# Varying a minibinder against a MaoC-like domain-containing protein

The surface that the binder covered on its target, a MaoC-like domain-containing protein from Gammaproteobacteria, had two adjoining parts. One was the edge of a β-strand, with backbone groups available for hydrogen bonding. The other was a largely nonpolar helical patch, rich in methionine and small side chains. The binder was an 83-residue miniprotein.

Target sequence: MAIDLEQVPLQTPIAELLSEPLTREALARYAEASGDLNPLHLDPDFARLAGFDDVIVHGMLAMAVLGRVLSRDFPAAALRSFEARFAAVVPLCSRLLCRAYLQERSADEALLRLEAVIEASGLVALTGSARVALKPSS

Starting binder sequence: RPRRLLIGASFEVDPDDPRLAEALRPPDTPYATVTLDPDPDRLSPDGLRVHVTIDFRDPDGRLVASFEFFAREEDWANMFEIN

Backbone model:
Amino acid sequence: MAIDLEQVPLQTPIAELLSEPLTREALARYAEASGDLNPLHLDPDFARLAGFDDVIVHGMLAMAVLGRVLSRDFPAAALRSFEARFAAVVPLCSRLLCRAYLQERSADEALLRLEAVIEASGLVALTGSARVALKPSS
Amino acid sequence: RPRRLLIGASFEVDPDDPRLAEALRPPDTPYATVTLDPDPDRLSPDGLRVHVTIDFRDPDGRLVASFEFFAREEDWANMFEIN
């Protein structure tokens, strides 16, 4: 069911979700599926030598988690662009609090502002934007 | 062998493409921004796949890597779901 963005005031949050913890098993599944086998995400000793407390979440996996605020409320064909900026490293077992805000709208498109916040620390891990097609009046 | 560039779903890319390693580096690396641009009006010859561009940019906005590939609509539509 599509959200009717013509009824939503600008700068108003329109979606929020809290991810599951991004566990070692989730990182291993993502690594196998993506082929990103960088030991920074898989080998705790390697990650510690690199200066982290443990392995860290793939940036692209965190972007996929952020994208769930889009895929939950919009059909895939409505997505015209999705952009993310990586602002902080996501530690193992973090939960990402993901939000979408209506930033601008026109007759056929909305611009959304996105963020993913690490729940435990409040640190913003990703910011982004998306452009989505609006269909209810056309 | 083909490798998949994944944001929740799979895309075939050349695993030996040096831009792939750059594109998959952690967030404390030279790239800072990833842009995904599906074009549902641009289809593969078999009509089953949608053209997708994904761009990686450094903190100064310079393009570091760009990949173009065709993905089934359900695959890119599910690229945000990892299970």

All structures and changes in binding described here were computed, and none was confirmed by measurement.

In the starting model, the binder's first strand ran alongside the target's edge strand, with binder Ala32, Val34 and Leu36 making backbone hydrogen bonds to target Phe86, Ala84 and Phe82, respectively. Binder Ile7 and Val34 lay against target Met60 and Met63. Near the binder's C terminus, Phe80 rested among target Ala64, Gly67, Arg68, Ser71 and Phe82. Each variant was made from and compared with the template, meaning the best design up to that point, which at first was the starting binder.

Variant 1. L6M was predicted to render the binder neither more nor less potent at binding the target. Leu6, in a binder loop, had only grazed target Tyr30 and Met60. The more flexible methionine lay against target Ala33 and Ser34, and its backbone formed a hydrogen bond with target Tyr30. These added contacts brought no evident benefit, and the template was kept.

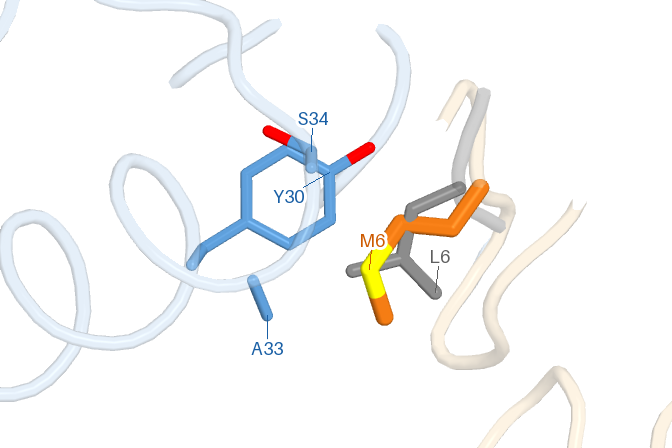
L6M is shown with the old side chain in gray, the new one in orange, and target Tyr30, Ala33 and Ser34 in blue. Throughout, dashed lines are the polar contacts of just the one model drawn; some don't hold up in repeat predictions, and the text doesn't count them.

Variant 2. According to the structural model, D28L/F80V decreased binding to the target. The variant could not be placed with confidence, so only the old contacts offered clues. Binder Asp28 had scarcely reached target Phe52, whereas binder Phe80 had spread across the target helix from Ala64 to Ser71. Valine was probably too small to cover that surface, although the two mutations were not separated. Neither was retained.

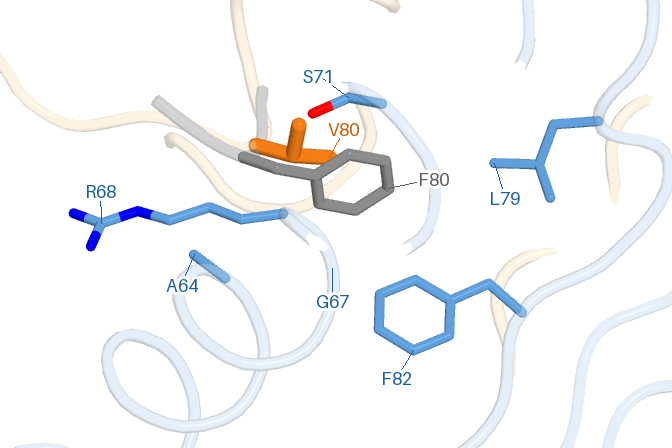
F80V is shown with target Ala64, Gly67, Arg68, Ser71, Leu79 and Phe82.

Variant 3. P38I, when placed in the template, seemed favorable to predicted binding. Pro38, at the end of the binder's first strand, had made only glancing contact with target Leu79 and Arg80. Isoleucine packed against both and formed a backbone hydrogen bond with Arg80, on which binder Pro40 now also rested. Proline has no amide hydrogen to donate, so replacing it with a strand-favoring residue plausibly extended the pairing between the strands. This variant became the template.

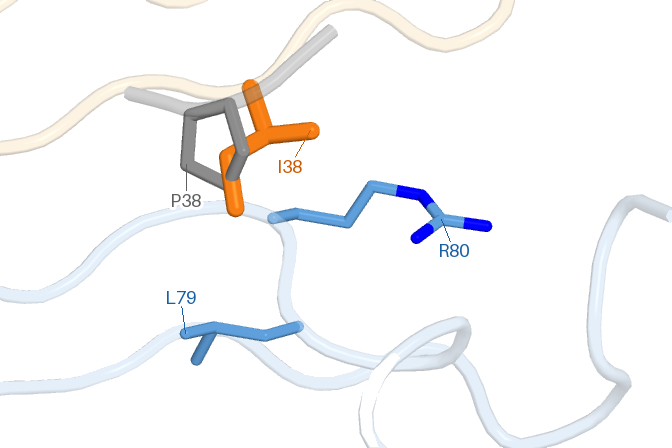
P38I is shown beside target Leu79 and Arg80.

Variant 4. Carrying L5R/Y31R/F80Q, the binder was severely impaired in predicted binding relative to the template, and no reliable bound arrangement emerged. Binder Leu5 had made no consistent contact, and Tyr31 had only brushed target Phe86 and Ala87. Binder Phe80 had the most to lose, since polar glutamine is a poor substitute for an aromatic ring on a nonpolar surface. That made F80Q the likeliest cause, though the arginines may have contributed. The template stood.

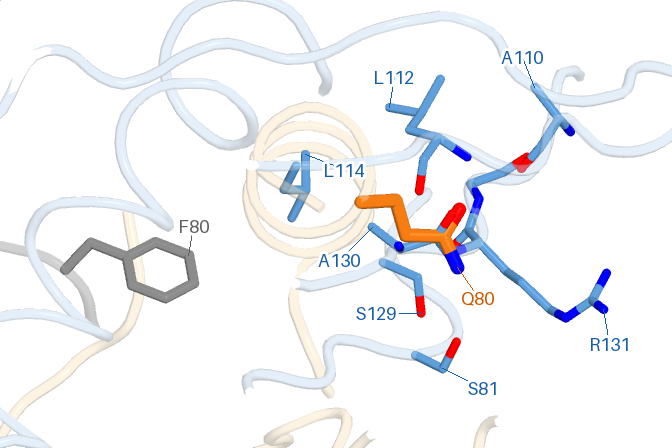
F80Q is shown with the variant laid onto the earlier design's pose, near target residues including Ser81, Leu112, Leu114 and Arg131.

Variant 5. R3V/V34E/E73W was predicted to render the binder far less potent at binding the target. Its position on the target was again uncertain. In the template, binder Arg3 had no lasting contact and Glu73 leaned on target Ala77, while Val34 sat against target Met60, Met63 and Phe86. Burying a carboxylate among those hydrophobic side chains would be costly, which suggested V34E as the main problem without isolating it. The set was discarded.

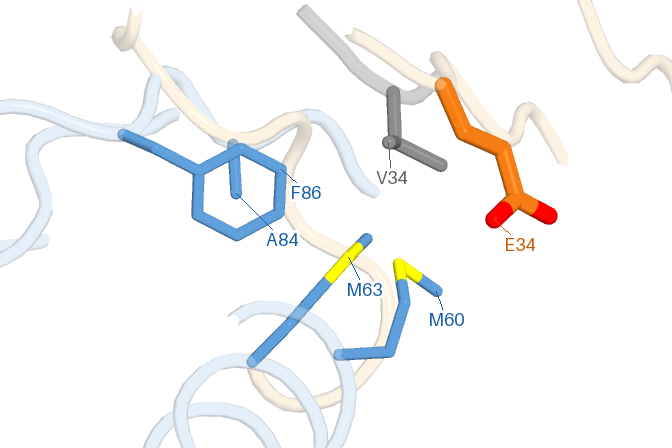
V34E is shown with the variant laid onto the earlier design's pose, among target Met60, Met63, Ala84 and Phe86.

Variant 6. According to the structural model, T35F/L36R greatly decreased binding. Binder Thr35 had hydrogen-bonded to target Glu83, and Leu36 had packed against target Phe82. In the variant, the binder strand slid two residues along its partner, so that Ala32, Val34 and Arg36 paired with target Ala84, Phe82 and Arg80. Binder Phe35 now touched target Ser81, and Val34 lost target Met60. One or both of the larger side chains presumably fitted poorly in the original alignment, and neither was kept.

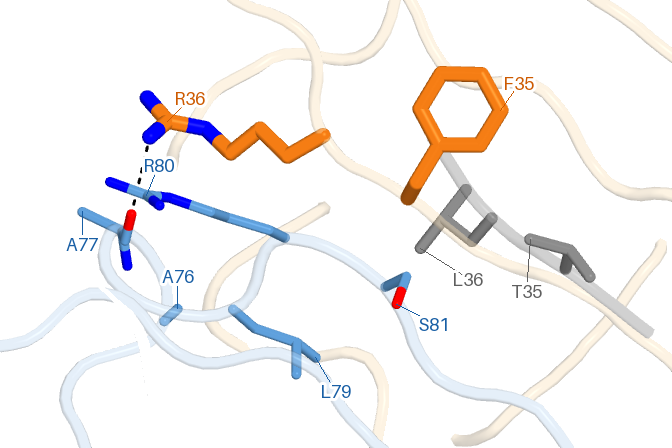
T35F/L36R is shown with the old binder laid onto the new pose, alongside target Ala76, Ala77, Leu79, Arg80 and Ser81.

Variant 7. Y31W, when placed in the template, seemed inconsequential for modelled binding. Where binder Tyr31 had lightly touched target Phe86 and Ala87, tryptophan lay against target Arg85 and made a backbone hydrogen bond with Phe86. Binder Arg4 also reached target Ala33 and Ser34. A larger ring at this end of the strand apparently added little, and the template did not change.

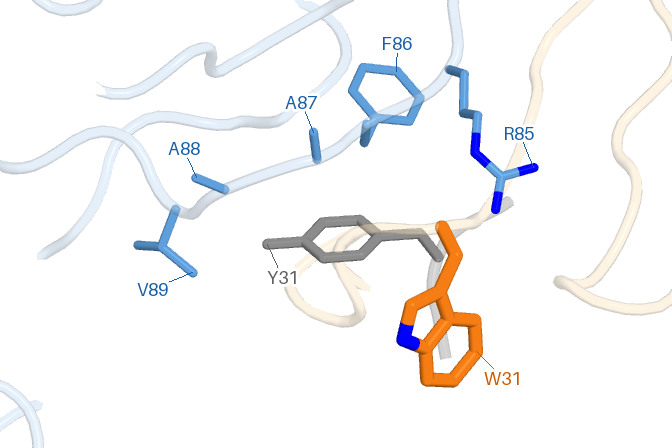
Y31W is shown with the target segment from Arg85 to Val89.

Variant 8. Carrying I7F/Y31G/L36I, the binder was improved in predicted binding relative to the template. Binder Ile7 had contacted target Met60, whereas Phe7 settled on target Ala64. Gly31 made backbone hydrogen bonds with target Arg85 and Phe86, and Ile36 kept the backbone bond to target Phe82 while packing against Met63 instead. Binder Pro27 gained contact with target Gly59, Met60 and Phe86, although binder Thr33 lost target Glu83. Closer packing over the nonpolar patch may have explained the gain, but no single mutation could be credited. All three entered the template.

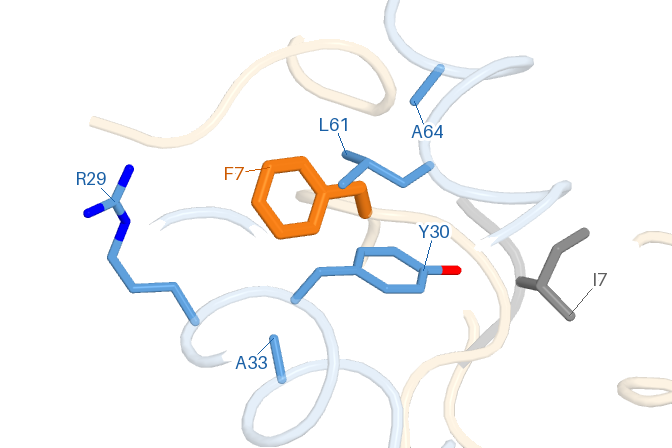
I7F is shown with the old binder laid onto the new pose, near target Arg29, Tyr30, Ala33, Leu61 and Ala64.

Variant 9. I36L was predicted to make the binder neither stronger nor weaker. Restoring leucine moved the side-chain contact from target Met63 back to Phe82 and preserved the backbone hydrogen bond. The two isomers appeared interchangeable, suggesting that the previous gain owed more to I7F, Y31G or both. The template retained Ile36.

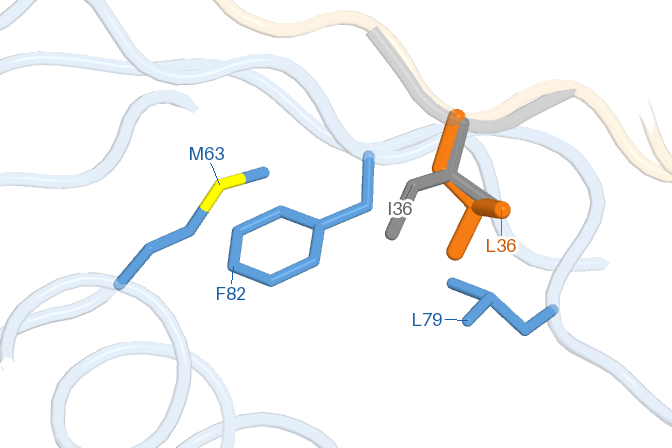
I36L is shown with target Met63, Leu79 and Phe82.

Variant 10. According to the structural model, E73L left binding unaffected. Glutamate and leucine at this position in the binder's second helix both rested on target Ala77, and binder Ile36 picked up contact with target Phe82. Such a small contact with alanine probably offered little reward for a more hydrophobic side chain. Glu73 stayed in the template.

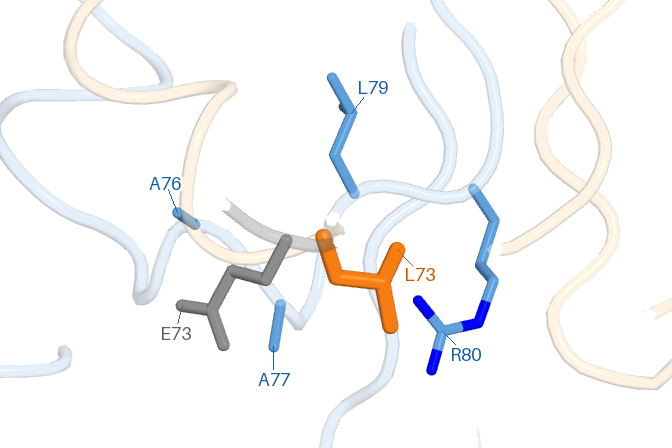
E73L is shown with target Ala76, Ala77, Leu79 and Arg80.

Variant 11. F7P/P27S/D28N, when placed in the template, seemed to make little difference to computed binding. Binder Pro7 kept target Ala64 and added Tyr30, while Ser27 kept target Met60 and Phe86 but lost Gly59. Asn28 removed a negative charge close to target Asp36 and preserved a hydrogen bond to the Gly59 backbone, but gave up one to target His41. Binder residues 3 to 5 also gained hydrogen bonds to the target. Gains and losses may have cancelled, and the template was kept.

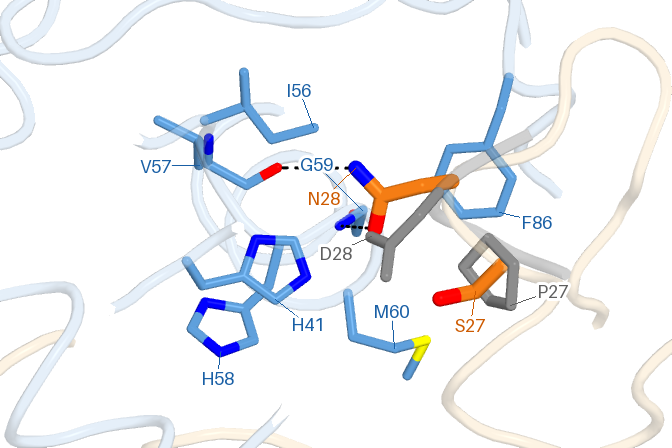
P27S/D28N is shown with target residues including His41, Gly59, Met60 and Phe86.

Variant 12. Carrying P26V/W76L, the binder was predicted to bind better than the template. Pro26, in the binder's first helix, had no stable contact, and valine only just reached target Phe86. Binder Trp76 had packed against target Ala76 and hydrogen-bonded to its backbone, whereas leucine merely skimmed it. Packing was also lost between binder Asp28 and target His41, and between binder Pro30 and target Ala87. The contacts did not explain the improvement. Both mutations were carried into the new template.

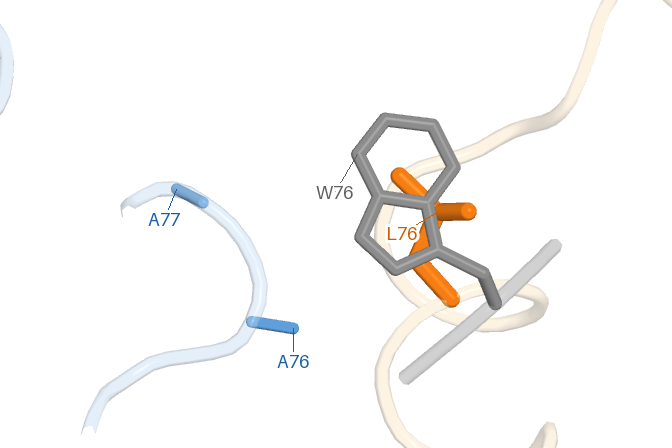
W76L is shown beside target Ala76 and Ala77.

Variant 13. G31M/A32E was expected to render the binder neither more nor less potent. Both binder positions kept their backbone hydrogen bonds with target Phe86, and Met31 added one to target Arg85. Elsewhere, binder Arg3 and Thr33 gained contact with target Asp36 and Ala84, respectively. The mutated positions engaged the target through the main chain, which probably explained why these side chains were tolerated. The template remained as it was.

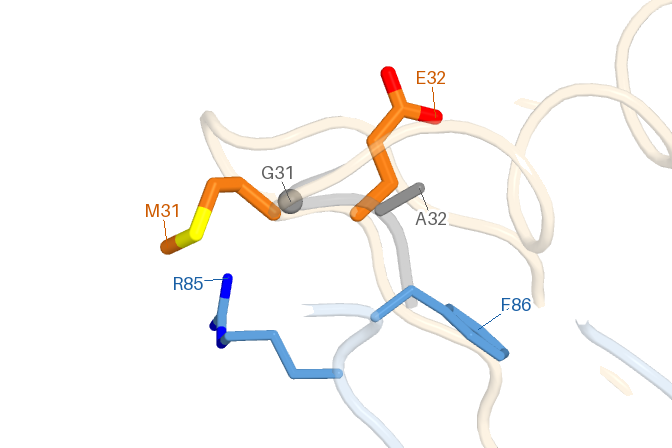
G31M/A32E is shown with target Arg85 and Phe86.

Variant 14. According to the structural model, V34K/F80S/E81V decreased binding. Binder Lys34 kept the backbone bond to target Ala84 and still touched Met60 and Met63, but lost Phe86. Binder Ser80 gave up the ring's packing against target Ala64, Gly67 and Phe82, along with the hydrogen bond to Arg68. Binder Val81, replacing a glutamate that had hardly touched the target, found target Leu61 and Val65, and binder Met79 and Ile82 also gained contacts. These apparently could not offset the losses at position 34, position 80 or both, and the variant was set aside.

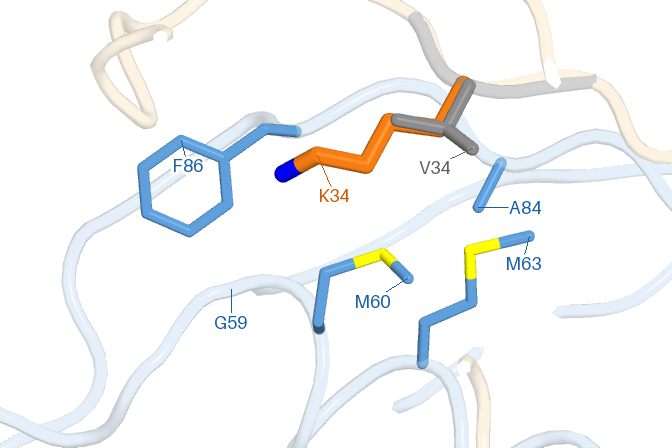
V34K is shown among target Gly59, Met60, Met63, Ala84 and Phe86.

Variant 15. T35K, when placed in the template, seemed inconsequential for predicted binding. Lysine still lay against target Glu83 but lacked the hydrogen bond that binder Thr35 had made, and no salt bridge appeared despite the opposite charges. The threonine's hydrogen bond therefore looked dispensable, although Thr35 remained in the template.

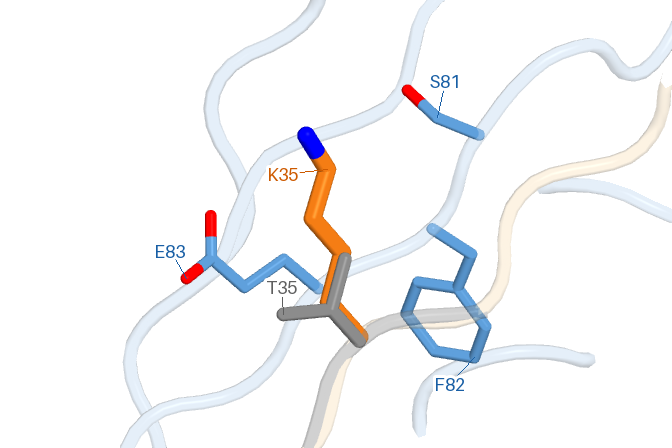
T35K is shown with target Ser81, Phe82 and Glu83.

Variant 16. Carrying E73P, the binder was essentially unchanged in modelled binding relative to the template. Binder Glu73 by now only brushed target Ala76 and Ala77, and proline made no persistent contact. Binder Arg4 gained a hydrogen bond to the backbone of target Ala33. As with E73L, the result suggested that this position contributed little to the interface, and the mutation was not adopted.

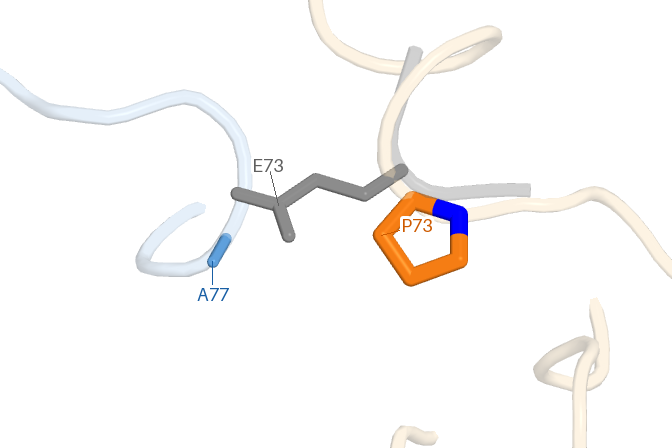
E73P is shown near target Ala77.

Variant 17. A32I/E73K/E81S was predicted to render the binder less potent at binding the target. Binder Ile32 preserved the backbone bond to target Phe86, while Lys73 and Ser81 lost only faint contacts. Binder Thr33 shifted from target Arg85 to Glu83, and Ile38 stopped packing against target Arg80. A disturbed strand, or the loss of negative charge near a surface bearing several arginines, might have been responsible, but the contacts singled out no mutation. The template was kept.

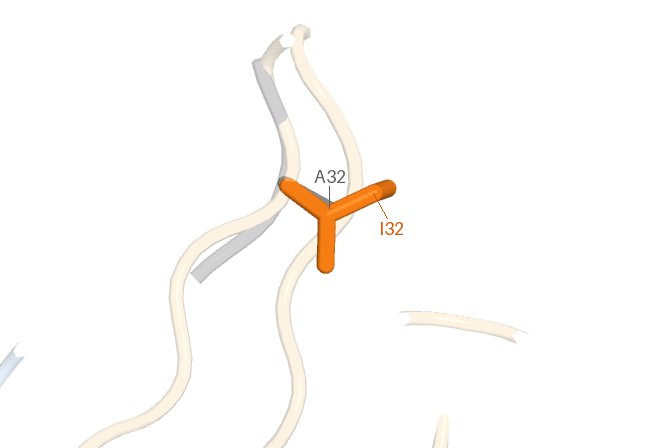
A32I is shown with no target residue close enough to be drawn.

Variant 18. According to the structural model, I36E left binding unaffected. Glutamate lost the packing of binder Ile36 against target Met63 but maintained the backbone hydrogen bond with target Phe82. Together with I36L, this suggested that keeping the strands aligned mattered more here than hydrophobic contact. Ile36 was retained.

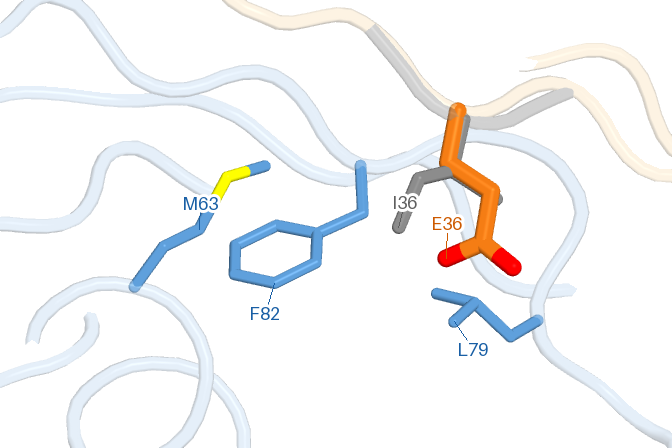
I36E is shown with target Met63, Leu79 and Phe82.

The best design overall was variant 12, which carried I7F/P26V/Y31G/L36I/P38I/W76L and was predicted to bind far better than the starting binder, with a confidently modelled interface.

Final binder sequence: RPRRLLFGASFEVDPDDPRLAEALRVPDTPGATVTIDIDPDRLSPDGLRVHVTIDFRDPDGRLVASFEFFAREEDLANMFEIN

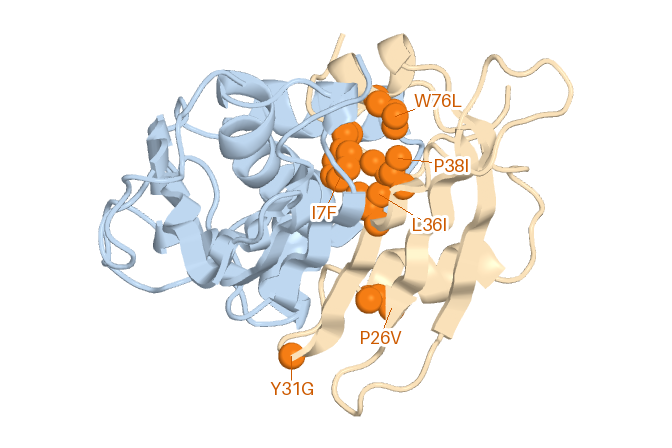
The whole final complex is shown with the target in pale blue, the binder in pale orange, and the side chains that differ from the start as orange spheres.

The predictions favored a binder that paired a strand along the target's edge from Arg80 to Phe86, using the backbone at binder positions 31, 32, 34, 36 and 38. Position 38 did better with isoleucine, which offered both an amide hydrogen and nonpolar packing, than with proline, and this was the only gain traced to a single mutation. Positions 31, 35 and 36 accepted quite different side chains while the pairing held, and position 73 tolerated both leucine and proline.

The predictions also favored hydrophobic cover for the adjoining helical patch: a compact nonpolar side chain such as binder Val34 against target Met60, Met63 and Phe86, and an aromatic ring such as binder Phe80 over target Ala64, Gly67 and Phe82. Binder Phe7, Pro27 and Ile82 extended that cover, although the first two could be replaced in one combination. The changes to avoid were a charge at position 34, a small or polar residue at position 80, and bulky pairs at positions 35 and 36 that shifted the strand, with the caution that each of these mutations was seen only in company with others.